# Side-chain replacements in a minibinder against a Halomonas CxxH/CxxC protein

The target was a CxxH/CxxC protein from Halomonas, or possibly one domain of it.

Target sequence: MRPITLDLDPQGRRILSCACGTIEIARANDWQEFTIEALDHDLARVTCDRCDRQARLGLDVEPSPSPQPTW

Starting sequence of the 78-residue binder: SSNFLAKSDKAKKIFDYAVDYLRDEGIENAEEAAEEVIENNPEARELFIELLEAQGEEQARLLFRFGDLVAEIVKALS

Backbone model:
Amino acid sequence: MRPITLDLDPQGRRILSCACGTIEIARANDWQEFTIEALDHDLARVTCDRCDRQARLGLDVEPSPSPQPTW
Amino acid sequence: SSNFLAKSDKAKKIFDYAVDYLRDEGIENAEEAAEEVIENNPEARELFIELLEAQGEEQARLLFRFGDLVAEIVKALS
């Protein structure tokens, strides 16, 4: 059983659900209850900020940080 | 009118999903409609509570069911 799951509804909302009962719904990757670490453009390590459970999930993560320097 | 929302962050997230669901369905007063359904419809209220207490992967299935149920009730009352 995976500790964190991702589901998509037909209108494009993303639902992250944790075994601890934490849930969050978003249309973009502006999560407040979960930390997202991009591993590849379609893969992320997701951490529940409440219980520290982790999973690797297929999330359509936007490109890595800008190639611009600081400033 | 938003007392149940003040009790839990999760309750607010579930409620906001239903409101957004109703807006996608073209309901004008989606926030008020969702509140009234949860307050007055026993099936919607029982599902809302079940979802509040749910854990893990089942939560998304219950959430989709809740959105569908609220939308169905609001449309039947129109």
């Amino acid at each position: 059983m995976r500790p964190i799951t991702l589901d998509l509804d037909p209108q494009g909302r993303r639902i992250l659900s944790c075994a601890c009962g934490t849930i969050e719904i978003a249309r973009a990757n502006d999560w407040q209850e979960f930390t997202i670490e991009a591993l590849d453009h379609d893969l992320a390590r997701v951490t529940c900020d409440r219980c520290d459970r982790q999973a690797r999930l297929g999330l359509d993560v936007e490109p890595s940080p800008s190639p611009q320097p600081t400033w | 009118s938003s007392n149940f929302l003040a009790k839990s962050d999760k309750a607010k997230k579930i409620f906001d999903y239903a409101v957004d669901y109703l807006r996608d369905e073209g309901i004008e007063n989606a926030e008020e409609a969702a509140e009234e359904v949860i307050e007055n419809n026993p099936e919607a209220r029982e599902l809302f509570i079940e979802l509040l207490e749910a854990q893990g992967e089942e939560q998304a299935r219950l959430l989709f069911r809740f959105g569908d149920l609220v939308a169905e009730i609001v449309k039947a009352l129109s």

All structures and binding outcomes were predicted by computer, and none was measured.

1. Replacing glutamine 55 with phenylalanine on the binder sent predicted binding sharply down against the reference (the best design so far, here the starting one). Gln55, in the loop before helix 4, had rested against target Cys20 and Gly21. With Phe55, the binder could not be placed reliably on the target. A rigid aromatic ring may have been too bulky for this close approach between the chains.

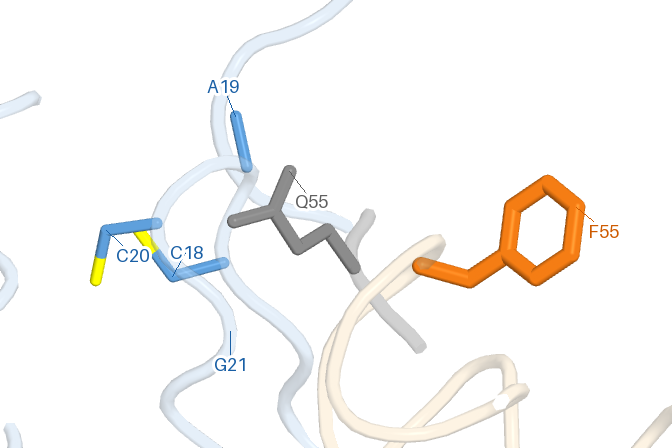
Glutamine 55 to phenylalanine, overlaid on the reference pose, with the old side chain in gray, the new one in orange, and target Cys18, Ala19, Cys20 and Gly21 in blue. In every panel, a dashed line is a polar contact in that particular model; some don't hold up in repeat predictions, and the text doesn't count them.

2. The trial of aspartate 9 to glutamate with tyrosine 17 to methionine, both in binder helix 1, gave a far worse prediction than the reference. Binder Asp9 had formed a salt bridge with target Arg50, close to the like charge of target Glu33. Tyr17 had hydrogen-bonded to target Asp9 and lain against target Arg13 and Ile25. No dependable complex emerged. Methionine lacks both the hydroxyl and the flat ring suited to those contacts, a plausible cause, although neither replacement was tested alone.

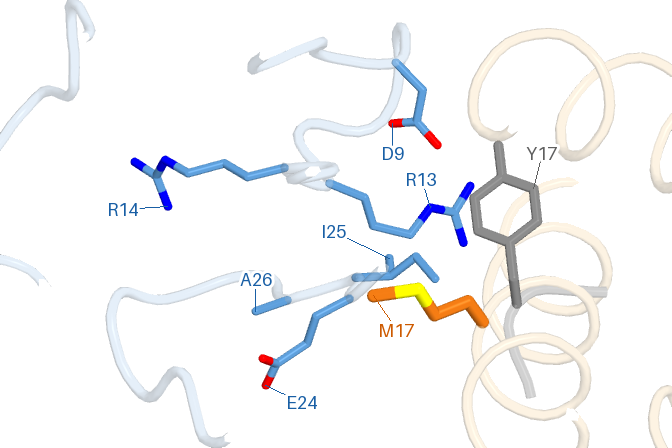
Tyrosine 17 to methionine, overlaid on the reference pose near target Asp9, Arg13 and Ile25.

3. Introduced together into the reference, glutamate 39 to lysine, glutamine 55 to phenylalanine, alanine 60 to threonine and alanine 71 to valine produced a large loss in predicted binding. Ala60, in helix 4, had touched target Asp7, whereas Glu39 in helix 2 and Ala71 in helix 4 had no lasting target contact. The binder's position became uncertain. Phe55 had been enough to cause this in trial 1, so little could be learned about the other three.

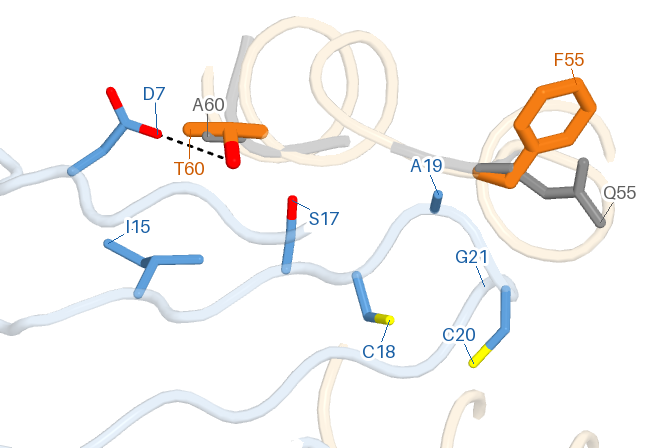
Glutamine 55 to phenylalanine and alanine 60 to threonine, with target Asp7, Ile15 and Ser17 through Gly21.

4. With alanine 60 changed to serine on the binder, predicted binding was down against the reference. Ser60 kept the contact with target Asp7, added a hydrogen bond to it and reached target Ile15, but binder Phe64 lost its own contact with Asp7. The new bond may not have repaid the cost of taking a hydroxyl out of water and disturbing the neighboring packing.

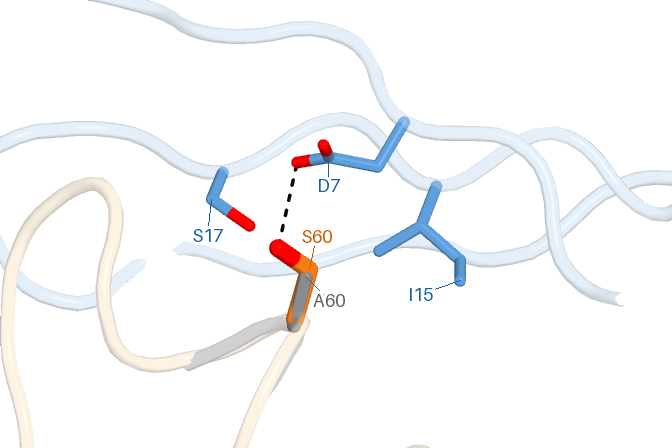
Alanine 60 to serine, with target Asp7, Ile15 and Ser17.

5. The variant combining lysine 10 to arginine with glutamine 59 to methionine was predicted to bind worse than the reference. In helix 1, Arg10 preserved the lysine's hydrogen bond to the target Gly21 backbone and its contact with target Ile23. In helix 4, Gln59 had fitted against target Ser17, Gly21 and Ile23 and hydrogen-bonded to the Cys18 backbone; Met59 kept only the Ile23 contact. Binder Lys13 gained a contact with Ile23, but Gln55 left target Cys20 and Gly21, and binder Gly56 lost its backbone hydrogen bond with Cys18. These changes pointed to the missing amide at position 59, without isolating it.

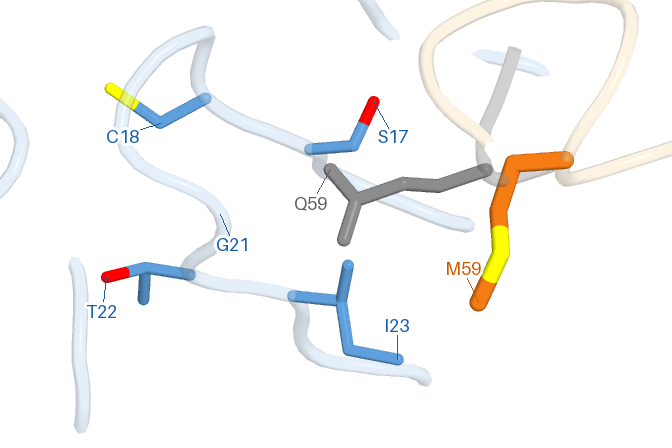
Glutamine 59 to methionine, with target Ser17, Cys18, Gly21, Thr22 and Ile23.

6. Made alone in the reference, the replacement of glutamine 59 with serine produced a loss in computed binding. Ser59 only grazed target Ser17 and Ile23 and made no hydrogen bond to Cys18, while binder Gln55 lost contact with target Cys20. Serine is polar but short, and methionine is long but nonpolar, so the two trials suggested that the site needed both reach and a hydrogen-bonding tip.

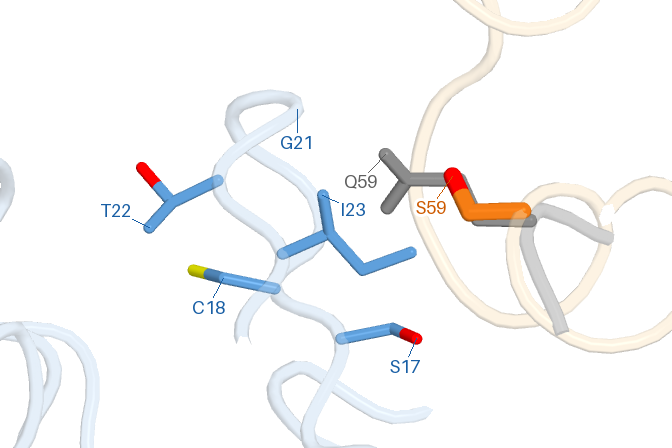
Glutamine 59 to serine, beside target Ser17, Cys18 and Gly21 through Ile23.

7. Tyrosine 17 to aspartate, aspartate 20 to glutamate, glutamine 55 to tryptophan and alanine 60 to lysine on the binder took predicted binding far below the reference. Asp20, in helix 1, had formed salt bridges with target Arg13 and Arg27, and the other three positions had also touched the target. No reliable arrangement of the chains was found. An acid facing target Asp9, a large ring beside target Cys20 and a long side chain in the space of Ala60 could each have contributed.

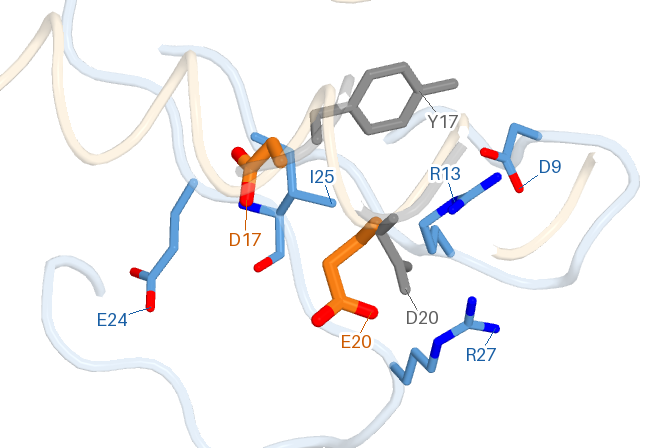
Tyrosine 17 to aspartate and aspartate 20 to glutamate, overlaid on the reference pose near target Asp9, Arg13, Ile25 and Arg27.

8. The trial of leucine 52 to valine gave a better prediction than the reference, and this variant became the new reference. Neither side chain at this helix 3 position made steady contact with the target. Nearby, however, binder Gln55 gained a hydrogen bond to the backbone of target Cys20. The smaller valine may have acted indirectly, letting the following loop settle differently.

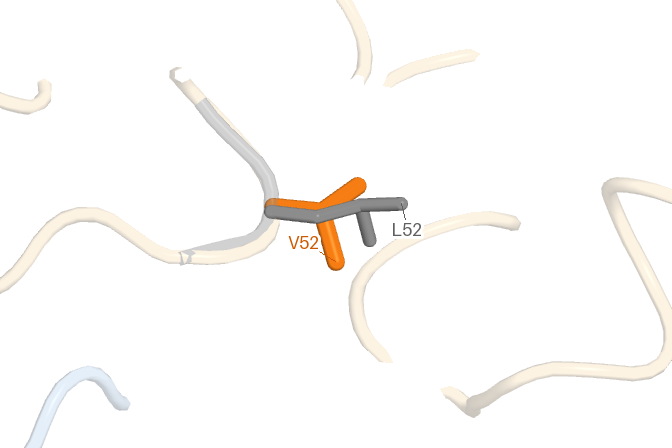
Leucine 52 to valine, with no target residue near enough to draw.

9. Introduced into the reference, leucine 47 to isoleucine, glutamine 55 to alanine, phenylalanine 64 to isoleucine and phenylalanine 66 to leucine produced a gain in predicted binding, and all four were carried forward. Positions 47 (helix 3) and 66 (helix 4) had no steady target contact. Ala55 gave up the hydrogen bond to target Cys20 and only brushed Cys18 through Gly21. In helix 4, Phe64 had covered target Asp7, Leu8, Asp9 and Ile15, whereas Ile64 met Asp9, Pro10 and Ile15. Binder Glu25 and the backbone of binder Tyr21 gained hydrogen bonds to target Gln11, and Ala60 reached Ile15. Packing was lost between binder Lys13 and target Glu33, and between Gln59 and target Ser17. Smaller side chains may have let the helices seat more favorably, but no single replacement could be credited.

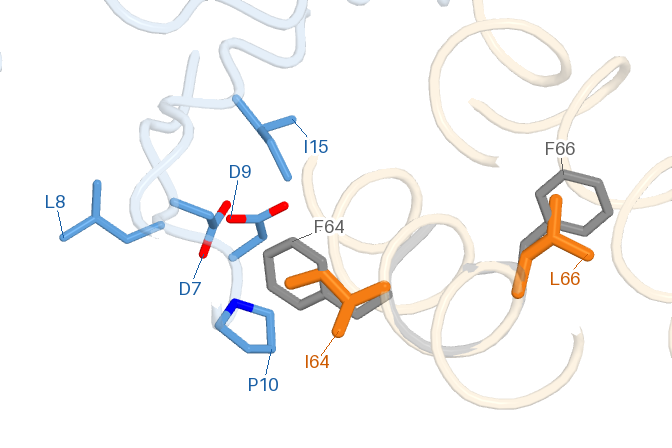
Phenylalanine 64 to isoleucine and phenylalanine 66 to leucine, with target Asp7 through Pro10 and Ile15.

10. Changing alanine 54 to lysine on the binder brought modelled binding down against the reference. Both residues at this loop position made only glancing contact with target Gly21, and nothing else at the interface changed. The contacts did not explain the decline.

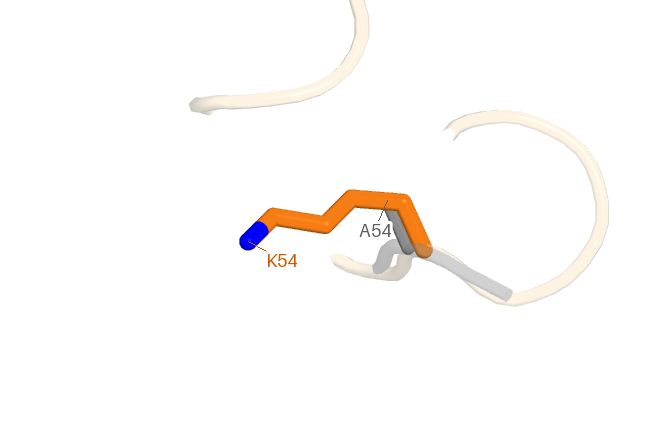
Alanine 54 to lysine, with no target residue within drawing range.

11. The variant carrying glutamate 46 to arginine and lysine 75 to arginine was predicted to be about equivalent to the reference and was not kept. The positions, in helices 3 and 4 respectively, had no persistent target contact before or after, which was probably why even a charge reversal made little difference.

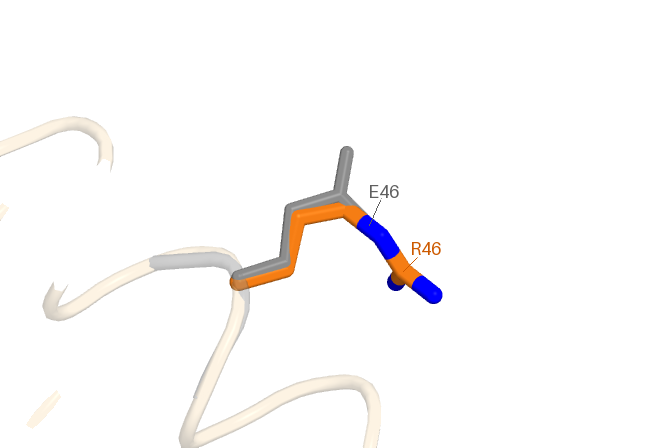
Glutamate 46 to arginine, with no target residue close enough to show.

12. Placed in the reference, glutamate 46 to arginine and leucine 51 to threonine produced a large loss in expected binding. Neither helix 3 position steadily engaged the target. Even so, binder Lys10 lost contact with target Ile23, and Gln59 lost both its hydrogen bond to target Cys18 and its contact with Gly21. Because Arg46 had been tolerated in trial 11, Thr51 was the likelier cause.

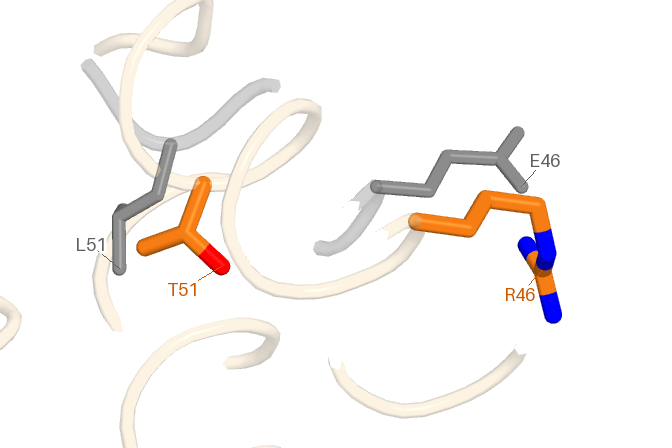
Glutamate 46 to arginine and leucine 51 to threonine, with no target residue near enough to appear.

13. With only leucine 51 changed to threonine on the binder, predicted binding was again far below the reference. Position 51 still lacked a steady target contact, yet Gln59 lost the same links to target Cys18 and Gly21, and Ala60 parted from target Ile15. A new hydrogen bond from the binder Gly56 backbone to target Ser17 did not compensate. Leu51 probably supported the adjoining loop and helix 4 through hydrophobic packing that a small polar residue could not supply.

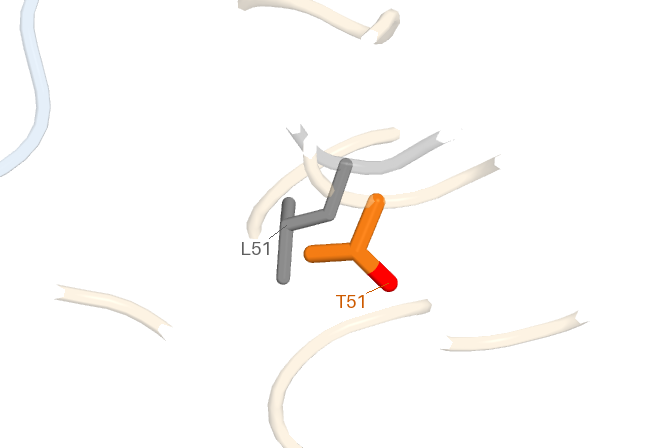
Leucine 51 to threonine, with the target too distant to draw.

14. The trial of lysine 7 to serine with isoleucine 73 to threonine gave about the same prediction as the reference, which was retained. Binder position 7, in the loop before helix 1, and position 73, in helix 4, made no lasting target contact in either form. In contrast to position 51, position 73 appeared to tolerate threonine in place of a hydrophobic residue.

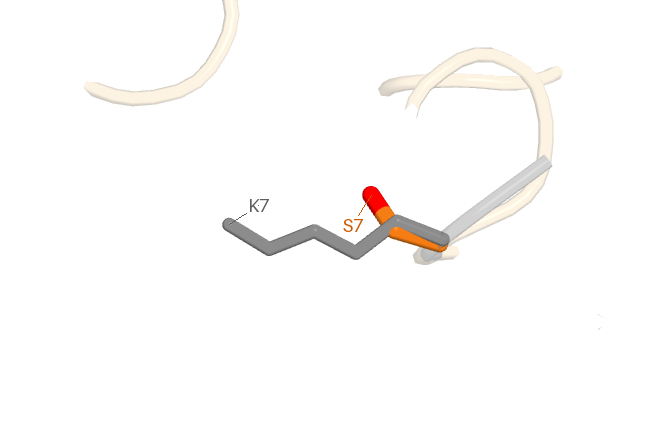
Lysine 7 to serine, with no target residue in range.

15. Introduced into the reference, serine 2 to proline and aspartate 68 to proline produced a gain in computed binding, and the variant became the reference. Position 2, in the binder's N-terminal loop, had no steady target contact, and position 68, in helix 4, only skimmed target Pro10 before and after. Gln59 gained a hydrogen bond to the backbone of target Thr22, while Ala60 lost contact with target Ile15. Proline restricts the backbone and may have adjusted how helix 4 lay, but the direct contacts offered no explanation, and the two replacements were not separated.

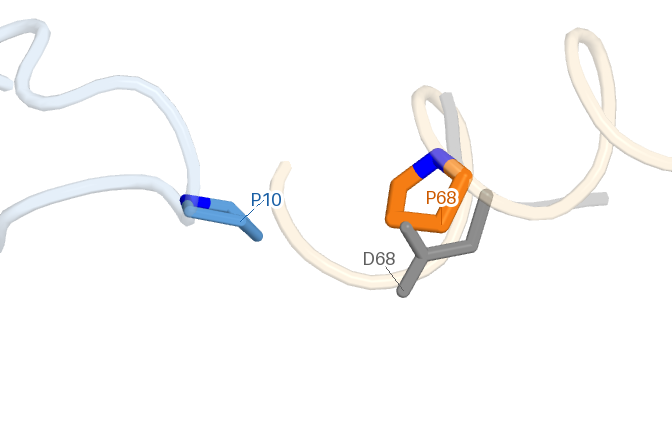
Aspartate 68 to proline, beside target Pro10.

16. Lysine 13 to phenylalanine and glutamine 59 to phenylalanine on the binder sent predicted binding steeply down against the reference. Lys13, in helix 1, had formed a salt bridge with target Glu33 and a hydrogen bond to the target Ile23 backbone; Phe13 instead lay against Ile23 and Ile25. Phe59 touched only Ile23, giving up target Gly21 and the hydrogen bonds to Cys18 and Thr22. The hydrogen bonds from binder Lys10 to Gly21 and from binder Gly56 to Cys18 also vanished, as did the contact of binder Leu63 with target Ile15. Added hydrophobic surface was apparently a poor substitute for this polar network.

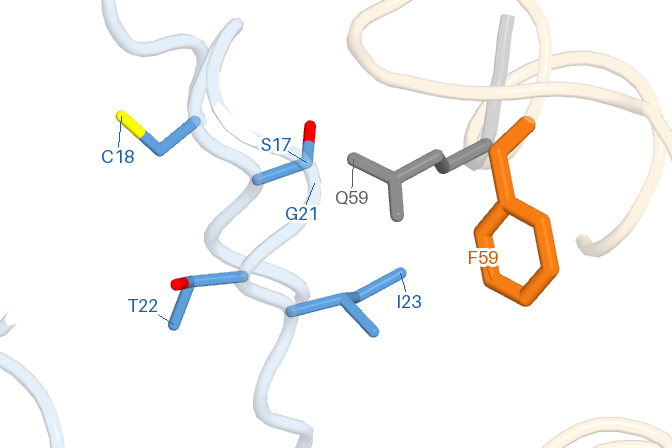
Glutamine 59 to phenylalanine, with target Ser17, Cys18, Gly21, Thr22 and Ile23.

17. The variant with aspartate 9 to lysine and alanine 60 to arginine was predicted to be far worse than the reference. Binder Asp9 by then had no steady target contact, while Ala60 sat against target Asp7. Although arginine might in principle pair with that aspartate, no well-defined complex was obtained. Crowding at position 60 was a reasonable inference, as every variant with a larger residue there had fared worse, though only serine was tested alone.

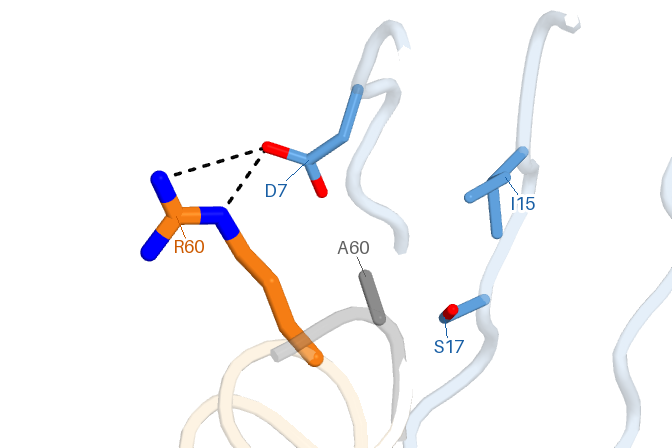
Alanine 60 to arginine, with target Asp7, Ile15 and Ser17.

18. Made in the reference, the replacement of glycine 56 with leucine produced a large loss in predicted binding. Gly56, in the loop before helix 4, had shared a backbone-to-backbone hydrogen bond with target Cys18, and the variant could not be positioned with confidence. Having no side chain, glycine permits close approaches and backbone angles that leucine disfavors, and either property may have mattered.

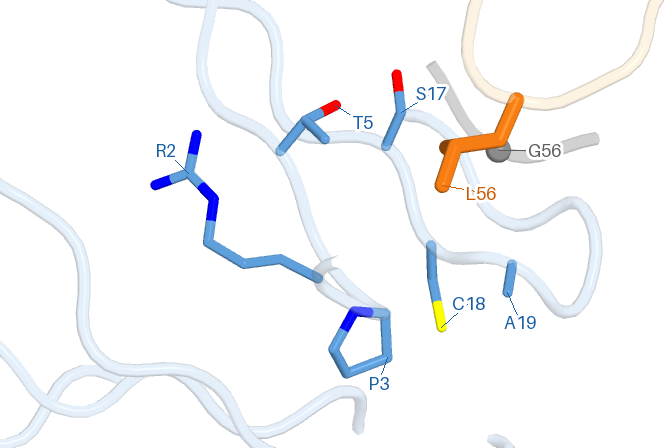
Glycine 56 to leucine, with target Arg2, Pro3, Thr5 and Ser17 through Ala19.

19. With tyrosine 17 to arginine and tyrosine 21 to threonine on binder helix 1, modelled binding fell far below the reference. Tyr17 had hydrogen-bonded to target Asp9 and nestled against Asp9, Arg13 and Ile25. Tyr21 had leaned on target Gln11 and bonded to it through the binder backbone. The variant had no trustworthy placement. Arg17 would have set a positive charge beside target Arg13, and Thr21 offered less packing surface. All three variants lacking Tyr17 fared far worse, suggesting a need for its ring and hydroxyl, although each carried other replacements.

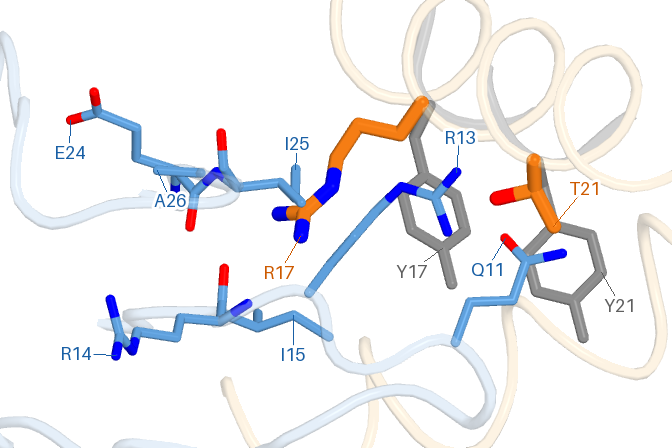
Tyrosine 17 to arginine and tyrosine 21 to threonine, overlaid on the reference pose near target Gln11, Arg13, Ile15 and Ile25.

The best design overall came from trial 15. It carried Val52 from trial 8, then Ile47, Ala55, Ile64 and Leu66 from trial 9, and finally Pro2 and Pro68. Its predicted binding was far better than that of the starting design, and its interface was modelled with confidence.

Final sequence: SPNFLAKSDKAKKIFDYAVDYLRDEGIENAEEAAEEVIENNPEAREIFIELVEAAGEEQARLLIRLGPLVAEIVKALS

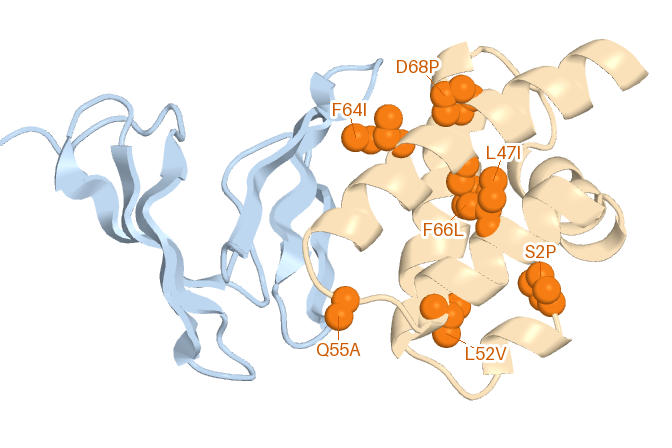
The whole final complex, with the target in pale blue, the binder in pale orange and the side chains that differ from the start as orange spheres.

The predictions favored a binder that met this target with helix 1, helix 4 and the loop preceding helix 4. Helix 1 supplied mostly charged and polar groups. Its long, basic Lys10 and Lys13 reached the target backbone at Gly21 and Ile23, with Lys13 also pairing with Glu33, while acidic Asp20 and Asp24 paired with target Arg13 and Arg27. Tyr17 offered a hydroxyl to target Asp9 and a ring to Arg13 and Ile25, and binder Tyr21 and Glu25 engaged target Gln11.

In the loop and helix 4, the predictions favored a small residue or glutamine at 55, glycine at 56 against target Cys18, glutamine at 59 to bond with the target backbone, and alanine at 60 beside target Asp7. Aliphatic Leu63 and Ile64 covered target Ile15, and binder Glu57 paired with target Arg2, although positions 24, 25, 57 and 63 were never varied. Behind the interface, leucine at 51 and valine at 52 were preferred. The predictions argued against aromatic bulk at 55, leucine at 56, larger residues at 60, lysine at 54, threonine at 51 and, largely on the evidence of combined replacements, giving up Tyr17 or the amide of Gln59.